# A minibinder against the bacterial ribonuclease P protein

The binder covers a largely basic surface on the protein component of bacterial ribonuclease P. Arginines and lysines project from the target's helices, strands and loops, and among them lie an aspartate, a glycine and an aromatic patch formed by a tyrosine and a phenylalanine.

Target sequence: MAARYWRRAARRDAIGSPPNNSGSPLPTGSSTHGNLFPREARLVRRGEFDAVYRAGKRRSSSHYTVFLRANELPQSRFGFSIKKALGGAVARNRIRRRLREVVRCHRLEIPAGWDIVIHPKSTVARAPFAALTTDLLRLLKDM

The binder has 68 residues and meets this surface mainly through its second and third helices and its tail.

Starting binder sequence: DSRAELERRVRAFLDFAEREVRRAAERGREAAYELWERYEDFFYENFPGASPEARLRLMDIPRKFFDD

This is the structural model for those sequences.
């Protein structure tokens, strides 16, 4: 009998429930250093995801499969596909928030001009945030 | 010819993978998703010449069984 580790890995504390990442300008007028995850940097429509899947460029790691498509825009755009197999709504929402935070904090380190669809694997639920960050950045370098 | 043969093999693989994932999903969603992940890896390793439509069909399999 295989035991589910979701309850243990999710931690009963509400650590993974941060507020929405609304954009605020950086203090002191630093307009060139905004690291926000704006709406224009998001993929949400099925057709956008399908276009990335059709392109067939894929990379994989212990925590993610990512799909990539060059987009002809001055920025990269990010979408998440978090399947119900990864847990209940609370667990999936925590995964989504953690992954959004990785992207929000590191988007300018990722090459521009790509549409990127991120599929987290089951290992993401228990991984430390630093591991999620390092693994994603490694997958997305040299595009 | 080799293009037509590739397309037949890809179609046969996708038909097989969908049946096996459907069957597995009836018994347990998590194991079926892990099974599909192995078929996804196999697809990309063995069919790098697959058409864009075949790639999209591959990705439609988990949508049928793991999305609401």
């Amino acid at each position: 009998m295989a035991a589910r580790y979701w309850r243990r890995a999710a931690r009963r504390d509400a650590i993974g429930s941060p507020p929405n990442n609304s954009g605020s300008p950086l203090p002191t007028g630093s307009s060139t250093h905004g690291n926000l995850f704006p709406r224009e940097a998001r993929l949400v429509r099925r057709g956008e995801f399908d276009a990335v899947y059709r392109a067939g460029k894929r990379r994989s790691s212990s925590h993610y499969t990512v799909f990539l498509r060059a987009n002809e825009l001055p920025q990269s755009r990010f979408g998440f596909s978090i399947k119900k197999a990864l847990g209940g709504a609370v667990a999936r929402n925590r995964i989504r928030r953690r992954l959004r935070e990785v992207v929000r904090c590191h988007r300018l380190e990722i090459p521009a001009g790509w549409d990127i669809v991120i599929h987290p694997k089951s290992t993401v639920a228990r991984a430390p945030f630093a591991a999620l960050t390092t693994d994603l950045l490694r997958l997305l370098k040299d595009m | 010819d080799s293009r037509a043969e590739l397309e037949r093999r890809v179609r046969a693989f996708l038909d097989f993978a969908e049946r096996e994932v459907r069957r597995a999903a009836e018994r347990g969603r998590e194991a079926a998703y892990e099974l599909w992940e192995r078929y996804e890896d196999f697809f990309y390793e063995n069919f790098p010449g697959a058409s864009p439509e075949a790639r999209l069909r591959l990705m439609d399999i988990p949508r049928k069984f793991f999305d609401d």

All structures here are computed, and every statement about binding comes from a prediction rather than a measurement. Each step makes one or more changes to the working design, meaning the best-ranked binder so far, and is compared with it.

## Helix 3 and the body of the binder

Step 1. Once R63E is made, the binder is predicted to grip the target far more loosely than the starting design does. On helix 3, R63 forms a salt bridge with target D50 and rests against target R46, despite the nearby positive charges of that arginine and target K83. With glutamate, the model finds no reliable placement for the binder. Turning the attraction to D50 into repulsion probably costs more than the basic neighbours can repay.

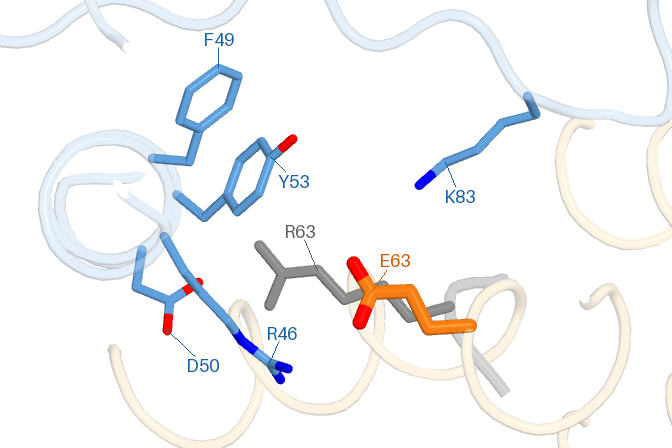
R63E beside target R46, D50, Y53 and K83, with the old side chain in gray, the new one in orange and target residues in blue. The close-ups each come from a single predicted structure, whose polar contacts are dashed; a bond that most other predictions lack is treated as absent in the text.

Step 2. The variant F16E+A24L+F42Y has greatly increased predicted affinity and becomes the working design. Positions 16 and 24 lie on helix 1 and position 42 on helix 2, and none holds a steady target contact before or after this step. The contacts therefore do not explain the gain. An effect on the binder's own fold is possible, but no single change can take the credit.

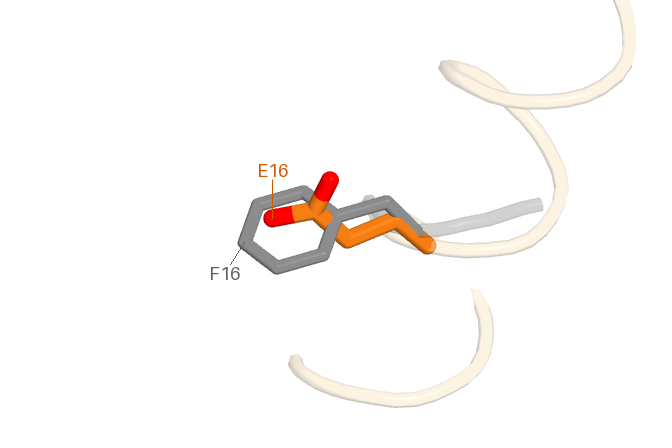
F16E on the binder, with no target residue near enough to draw.

Step 3. Predicted binding after L56K is weaker, so leucine stays. From helix 3, L56 lies against target D50, Y53 and R54. Lysine still reaches D50 and R54, but loses Y53 and brings a positive charge close to target R46 and R54. Elsewhere, binder D60 now sits near the like-charged target D50, and binder D67 stops resting on target K83. Lost nonpolar packing and added repulsion may both contribute.

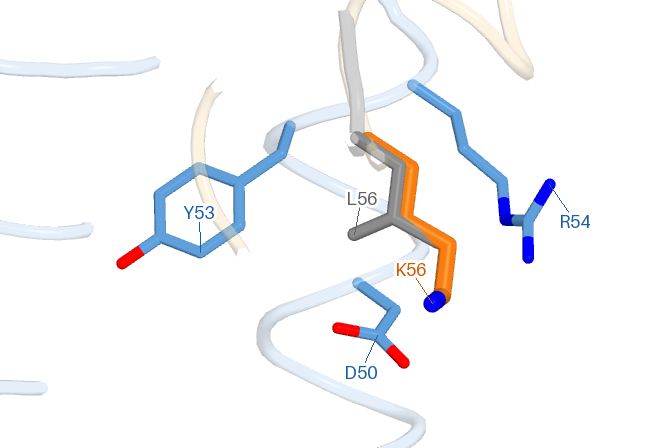
L56K with target D50, Y53 and R54.

## The tail and the rim of the aromatic patch

Step 4. With F66E in place, the binder is expected to hold the target much more loosely than the working design does. At the end of helix 3, F66 leans on target K83 and makes a backbone-to-backbone hydrogen bond with target K84. The variant has no dependable modelled pose. Although an acid might seem suited to these lysines, the ring probably supplies packing that keeps the two backbones aligned.

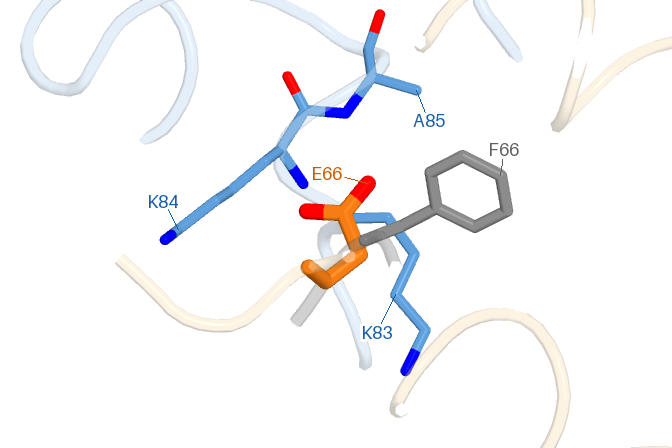
F66E near target K83, K84 and A85.

Step 5. The Y44R variant shows a large drop in computed affinity. On helix 2, Y44 covers target G56, R58 and F67, and with arginine there the binder cannot be placed with confidence. A flat ring suits both the exposed backbone of a glycine and a neighbouring phenylalanine. Arginine likely fits them less well, and would set a positive charge beside target R58.

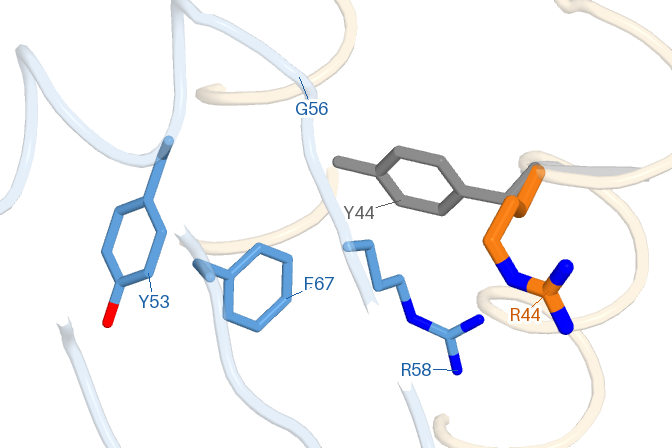
Y44R with target Y53, G56, R58 and F67.

Step 6. Binding after E37I+P52E+D67L is predicted to be far weaker. In the working design, E37 on helix 2 only grazes target K121, P52 on helix 3 sits against target R54, and D67 in the tail both packs and pairs its charge with target K83. No convincing complex emerges for the variant. Leucine cannot keep that salt bridge, and losing proline may disturb the start of helix 3, but these effects cannot be separated.

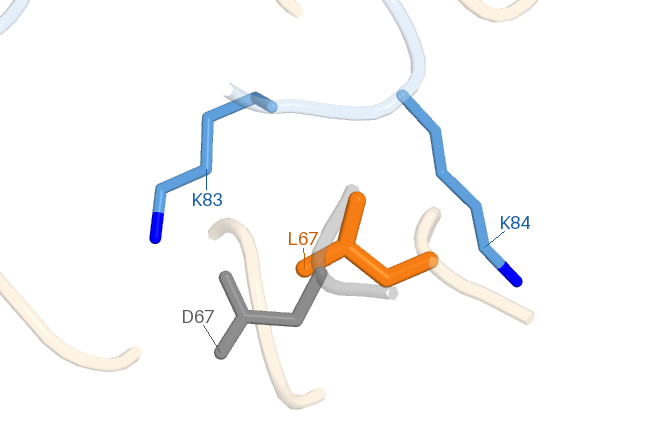
D67L beside target K83 and K84.

Step 7. Once Y44S+L56Y+R63Y is made, the modelled grip is much looser. All three original residues touch the aromatic patch: binder Y44 meets target F67, while binder L56 and R63 meet target Y53. The variant's position on the target is uncertain. It removes one ring, introduces two others and gives up the salt bridge to target D50, any of which could be costly.

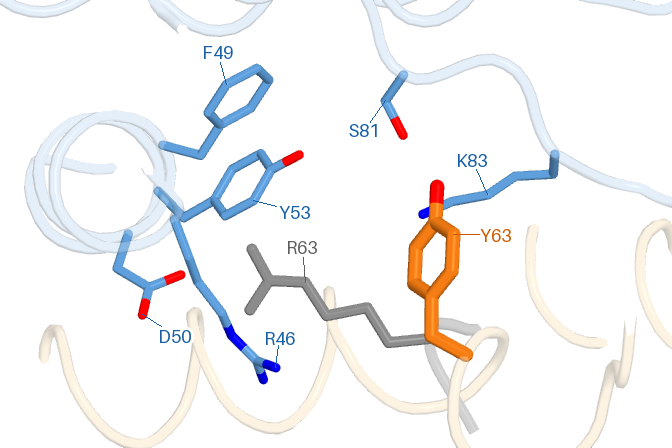
R63Y among target R46, F49, D50, Y53, S81 and K83.

Step 8. For the L56Q variant, predicted affinity falls sharply. Glutamine stays against target D50 and R54 and adds hydrogen bonds to both, but, like lysine, it misses target Y53. Binder Y44, R63 and D67 also lose their packing against target G56, Y53 and K83 respectively, and binder D60 comes close to target D50. Both replacements suggest that this position needs a nonpolar fit, for which extra hydrogen bonds are a poor substitute.

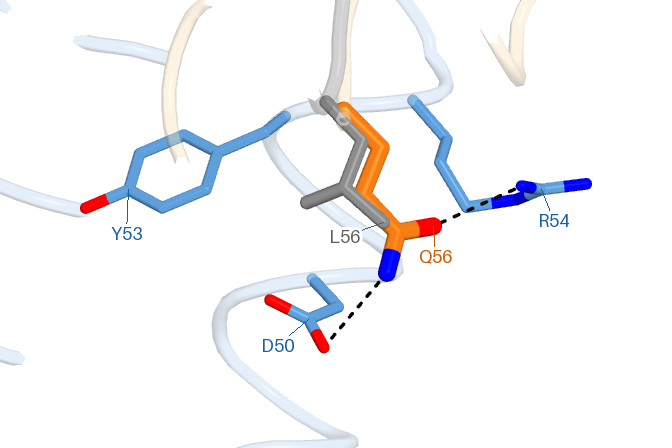
L56Q with target D50, Y53 and R54.

Step 9. Computed binding after Y44F is weaker. Phenylalanine keeps the contacts with target R58 and F67 but loses the one with target G56. New packing appears elsewhere, between binder F13 and target Y5 and between binder L35 and R38 and target W6, without making up the difference. The loss is milder than with arginine, which suggests that the ring does much of the work and the hydroxyl improves its fit.

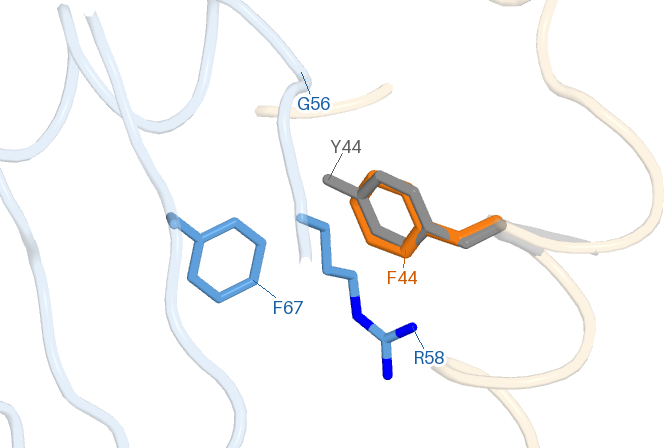
Y44F against target G56, R58 and F67.

## The charged contacts of helices 2 and 3

Step 10. With R55M+R63I+D68F, the binder is expected to hold on far less tightly. In the working design, R55 on helix 3 hydrogen-bonds to the backbone of target R54 and A55 and lies against target G56. Binder R63 and D68 form salt bridges with target D50 and R92 respectively. The variant settles into no trustworthy pose, plausibly because nonpolar side chains cannot make these polar links, though the share of each change is unknown.

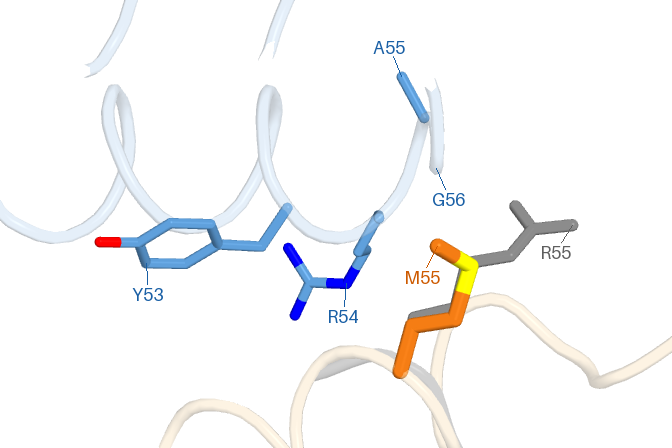
R55M next to target Y53, R54, A55 and G56.

Step 11. The D60K variant has increased predicted affinity and is carried forward. On helix 3, D60 forms a salt bridge with target R46, whereas lysine merely brushes target D50. Packing of binder R63 on target Y53 and of binder D67 on target K83 is also lost, so the contacts offer no clear explanation. One possibility is that a positive charge is more comfortable near target D50, which the aspartate approaches in steps 3 and 8.

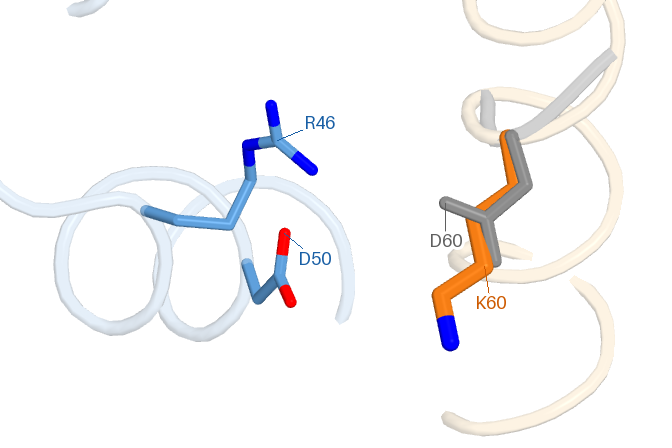
D60K with target R46 and D50.

Step 12. Modelled binding after E40Y is much weaker. On helix 2, E40 lies along target R58 and forms a salt bridge with it. Tyrosine hydrogen-bonds to that arginine and packs against both it and target F67, but the binder shifts. Binder K64 and F65 gain backbone hydrogen bonds to target K84, while binder R29, Y33 and Y44 lose their packing on target K84, A85 and F67 respectively. The missing charge and added bulk probably unseat helix 2.

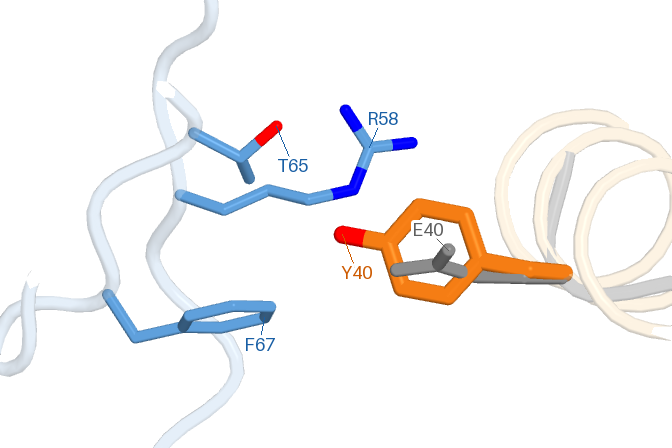
E40Y near target R58, T65 and F67.

Step 13. Once R29Y+E40D+D67Q is made, the predicted grip loosens. Tyrosine at binder position 29 loses the contact with target K84, and the shorter D40 keeps the salt bridge to target R58 without the packing. Binder Q67 gives up the salt bridge to target K83 and instead hydrogen-bonds to target R92 and, backbone to backbone, to target I82. The binder shifts, and its F65 replaces F66 as the backbone partner of target K84. The loss cannot be assigned to one change.

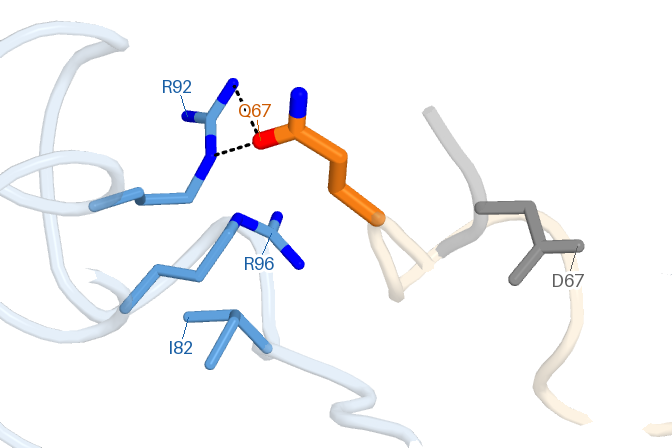
D67Q with target I82, R92 and R96.

Step 14. The R29L variant gains computed affinity and becomes the working design. Early in helix 2, R29 rests against target K84, while leucine only skims target K84 and A85. Binder D67 also regains its packing on target K83. Removing a positive charge near these lysines may help. Tyrosine removes it too in step 13, but the accompanying changes there obscure its effect.

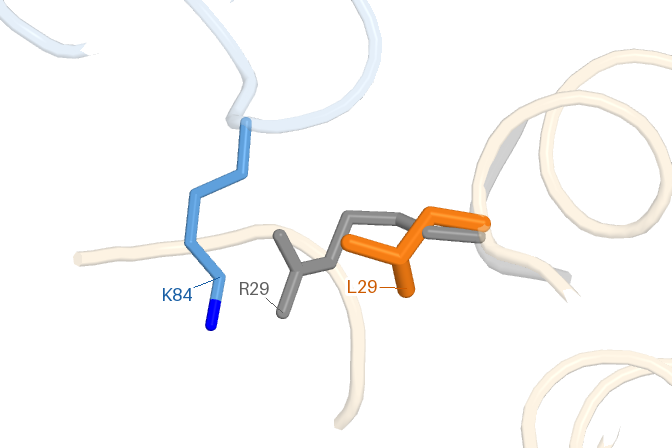
R29L beside target K84.

## The aromatic patch and the target's N-terminal loop

Step 15. Binding after D41G+Y44N+D68K is predicted to be far weaker. Beforehand, binder D41 and D68 form salt bridges with target R58 and R92 respectively, and binder Y44 spans target G56, R58 and F67. Afterwards, the model cannot seat the binder reliably. Likely contributors include the lost ring, a flexible glycine in place of an acid on helix 2, and a reversed charge facing target R92.

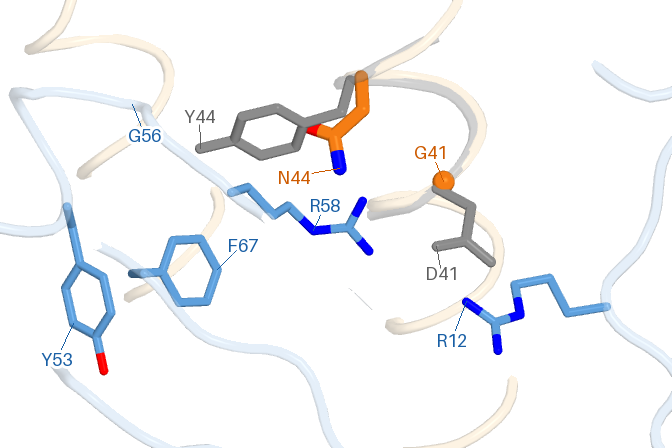
Y44N and D41G with target R12, Y53, G56, R58 and F67.

Step 16. With Y39F made, the binder is expected to grip about as tightly as the working design, which stays as it is. On helix 2, Y39 makes only glancing contact with target W6, while phenylalanine packs against it. The hydroxyl appears dispensable here, in contrast to binder position 44, and the closer contact brings no evident benefit.

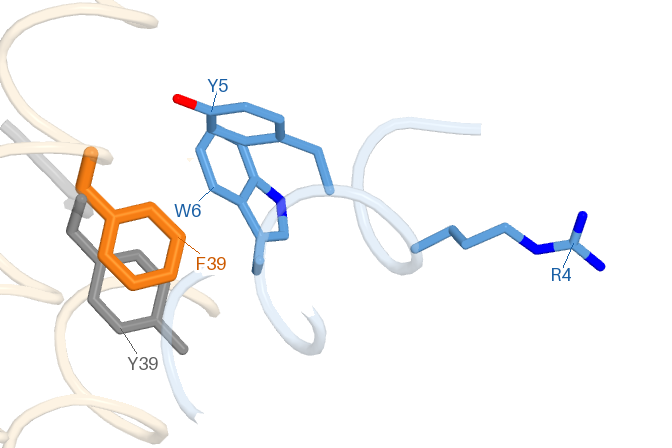
Y39F near target R4, Y5 and W6.

Step 17. The variant E16Q+Y44A+F66Q has greatly decreased predicted affinity. Binder E16 lightly touches target A2, A3 and R4, while Y44 reaches the aromatic patch; neither replacement keeps a steady contact. The binder adopts a different pose, in which position 66 leaves target K83 and K84 for target G56. Losing both rings is a plausible cause given steps 4 and 5, although these particular changes are not tested separately.

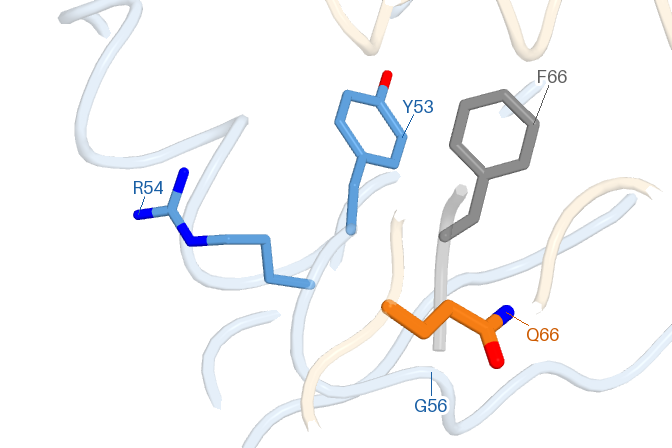
F66Q with target Y53, R54 and G56.

Step 18. Predicted binding after M59F is weaker, so methionine stays. From helix 3, M59 sits against target Y53 and F67. Phenylalanine keeps both contacts and adds target H119, so the contacts alone do not account for the decline. A flexible methionine may adapt to the two target rings better than a rigid, bulkier side chain can.

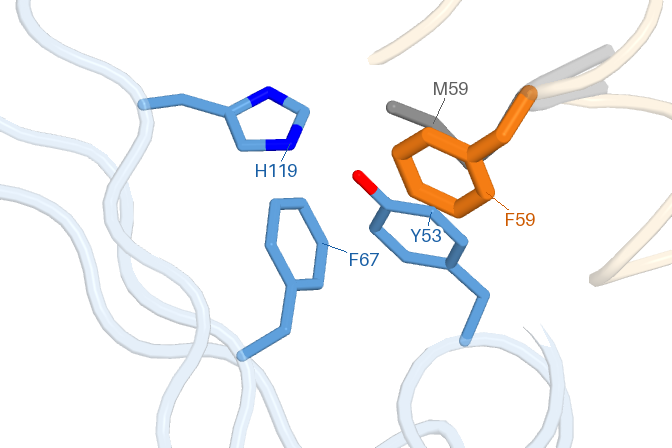
M59F against target Y53, F67 and H119.

## The whole interface

The best design overall is the one from step 14, carrying F16E+A24L+R29L+F42Y+D60K. Its predicted binding is far stronger than that of the starting design, and its interface is modelled with confidence. In this complex, binder L35 and Y42 also rest on target W6 and Y5 respectively.

Final binder sequence: DSRAELERRVRAFLDEAEREVRRLAERGLEAAYELWERYEDYFYENFPGASPEARLRLMKIPRKFFDD

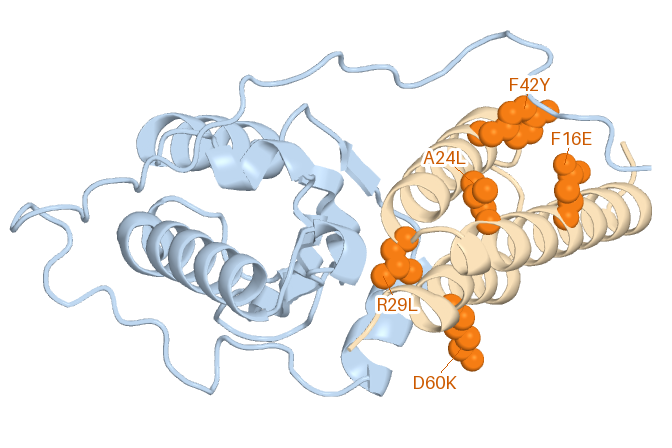
The whole final complex, with the target in pale blue, the binder in pale orange and side chains that differ from the start as orange spheres.

The predictions favor a binder that covers target Y53 and F67 with tyrosine at position 44, leucine at 56 and methionine at 59, and that sets phenylalanine at 66 against target K83. Around these, they favor matched charges: binder E40 facing target R58, and binder R63 facing target D50. The best design also keeps acids at 41, 67 and 68 for target R58, K83 and R92, and arginine at 55 for the target backbone, though these positions are only tested in combinations. At the margins, leucine is preferred to arginine at binder position 29, and lysine to aspartate at 60. Binder E16, L24 and Y42 are supported as a group.

The changes to avoid, according to the same predictions, are polar residues at binder position 56, loss of the ring at 44 or 66, an acid at 63, and aromatic bulk at 40 or 59. Added contacts alone are a poor guide on this surface, since several variants gain hydrogen bonds or packing and are still predicted to bind more weakly.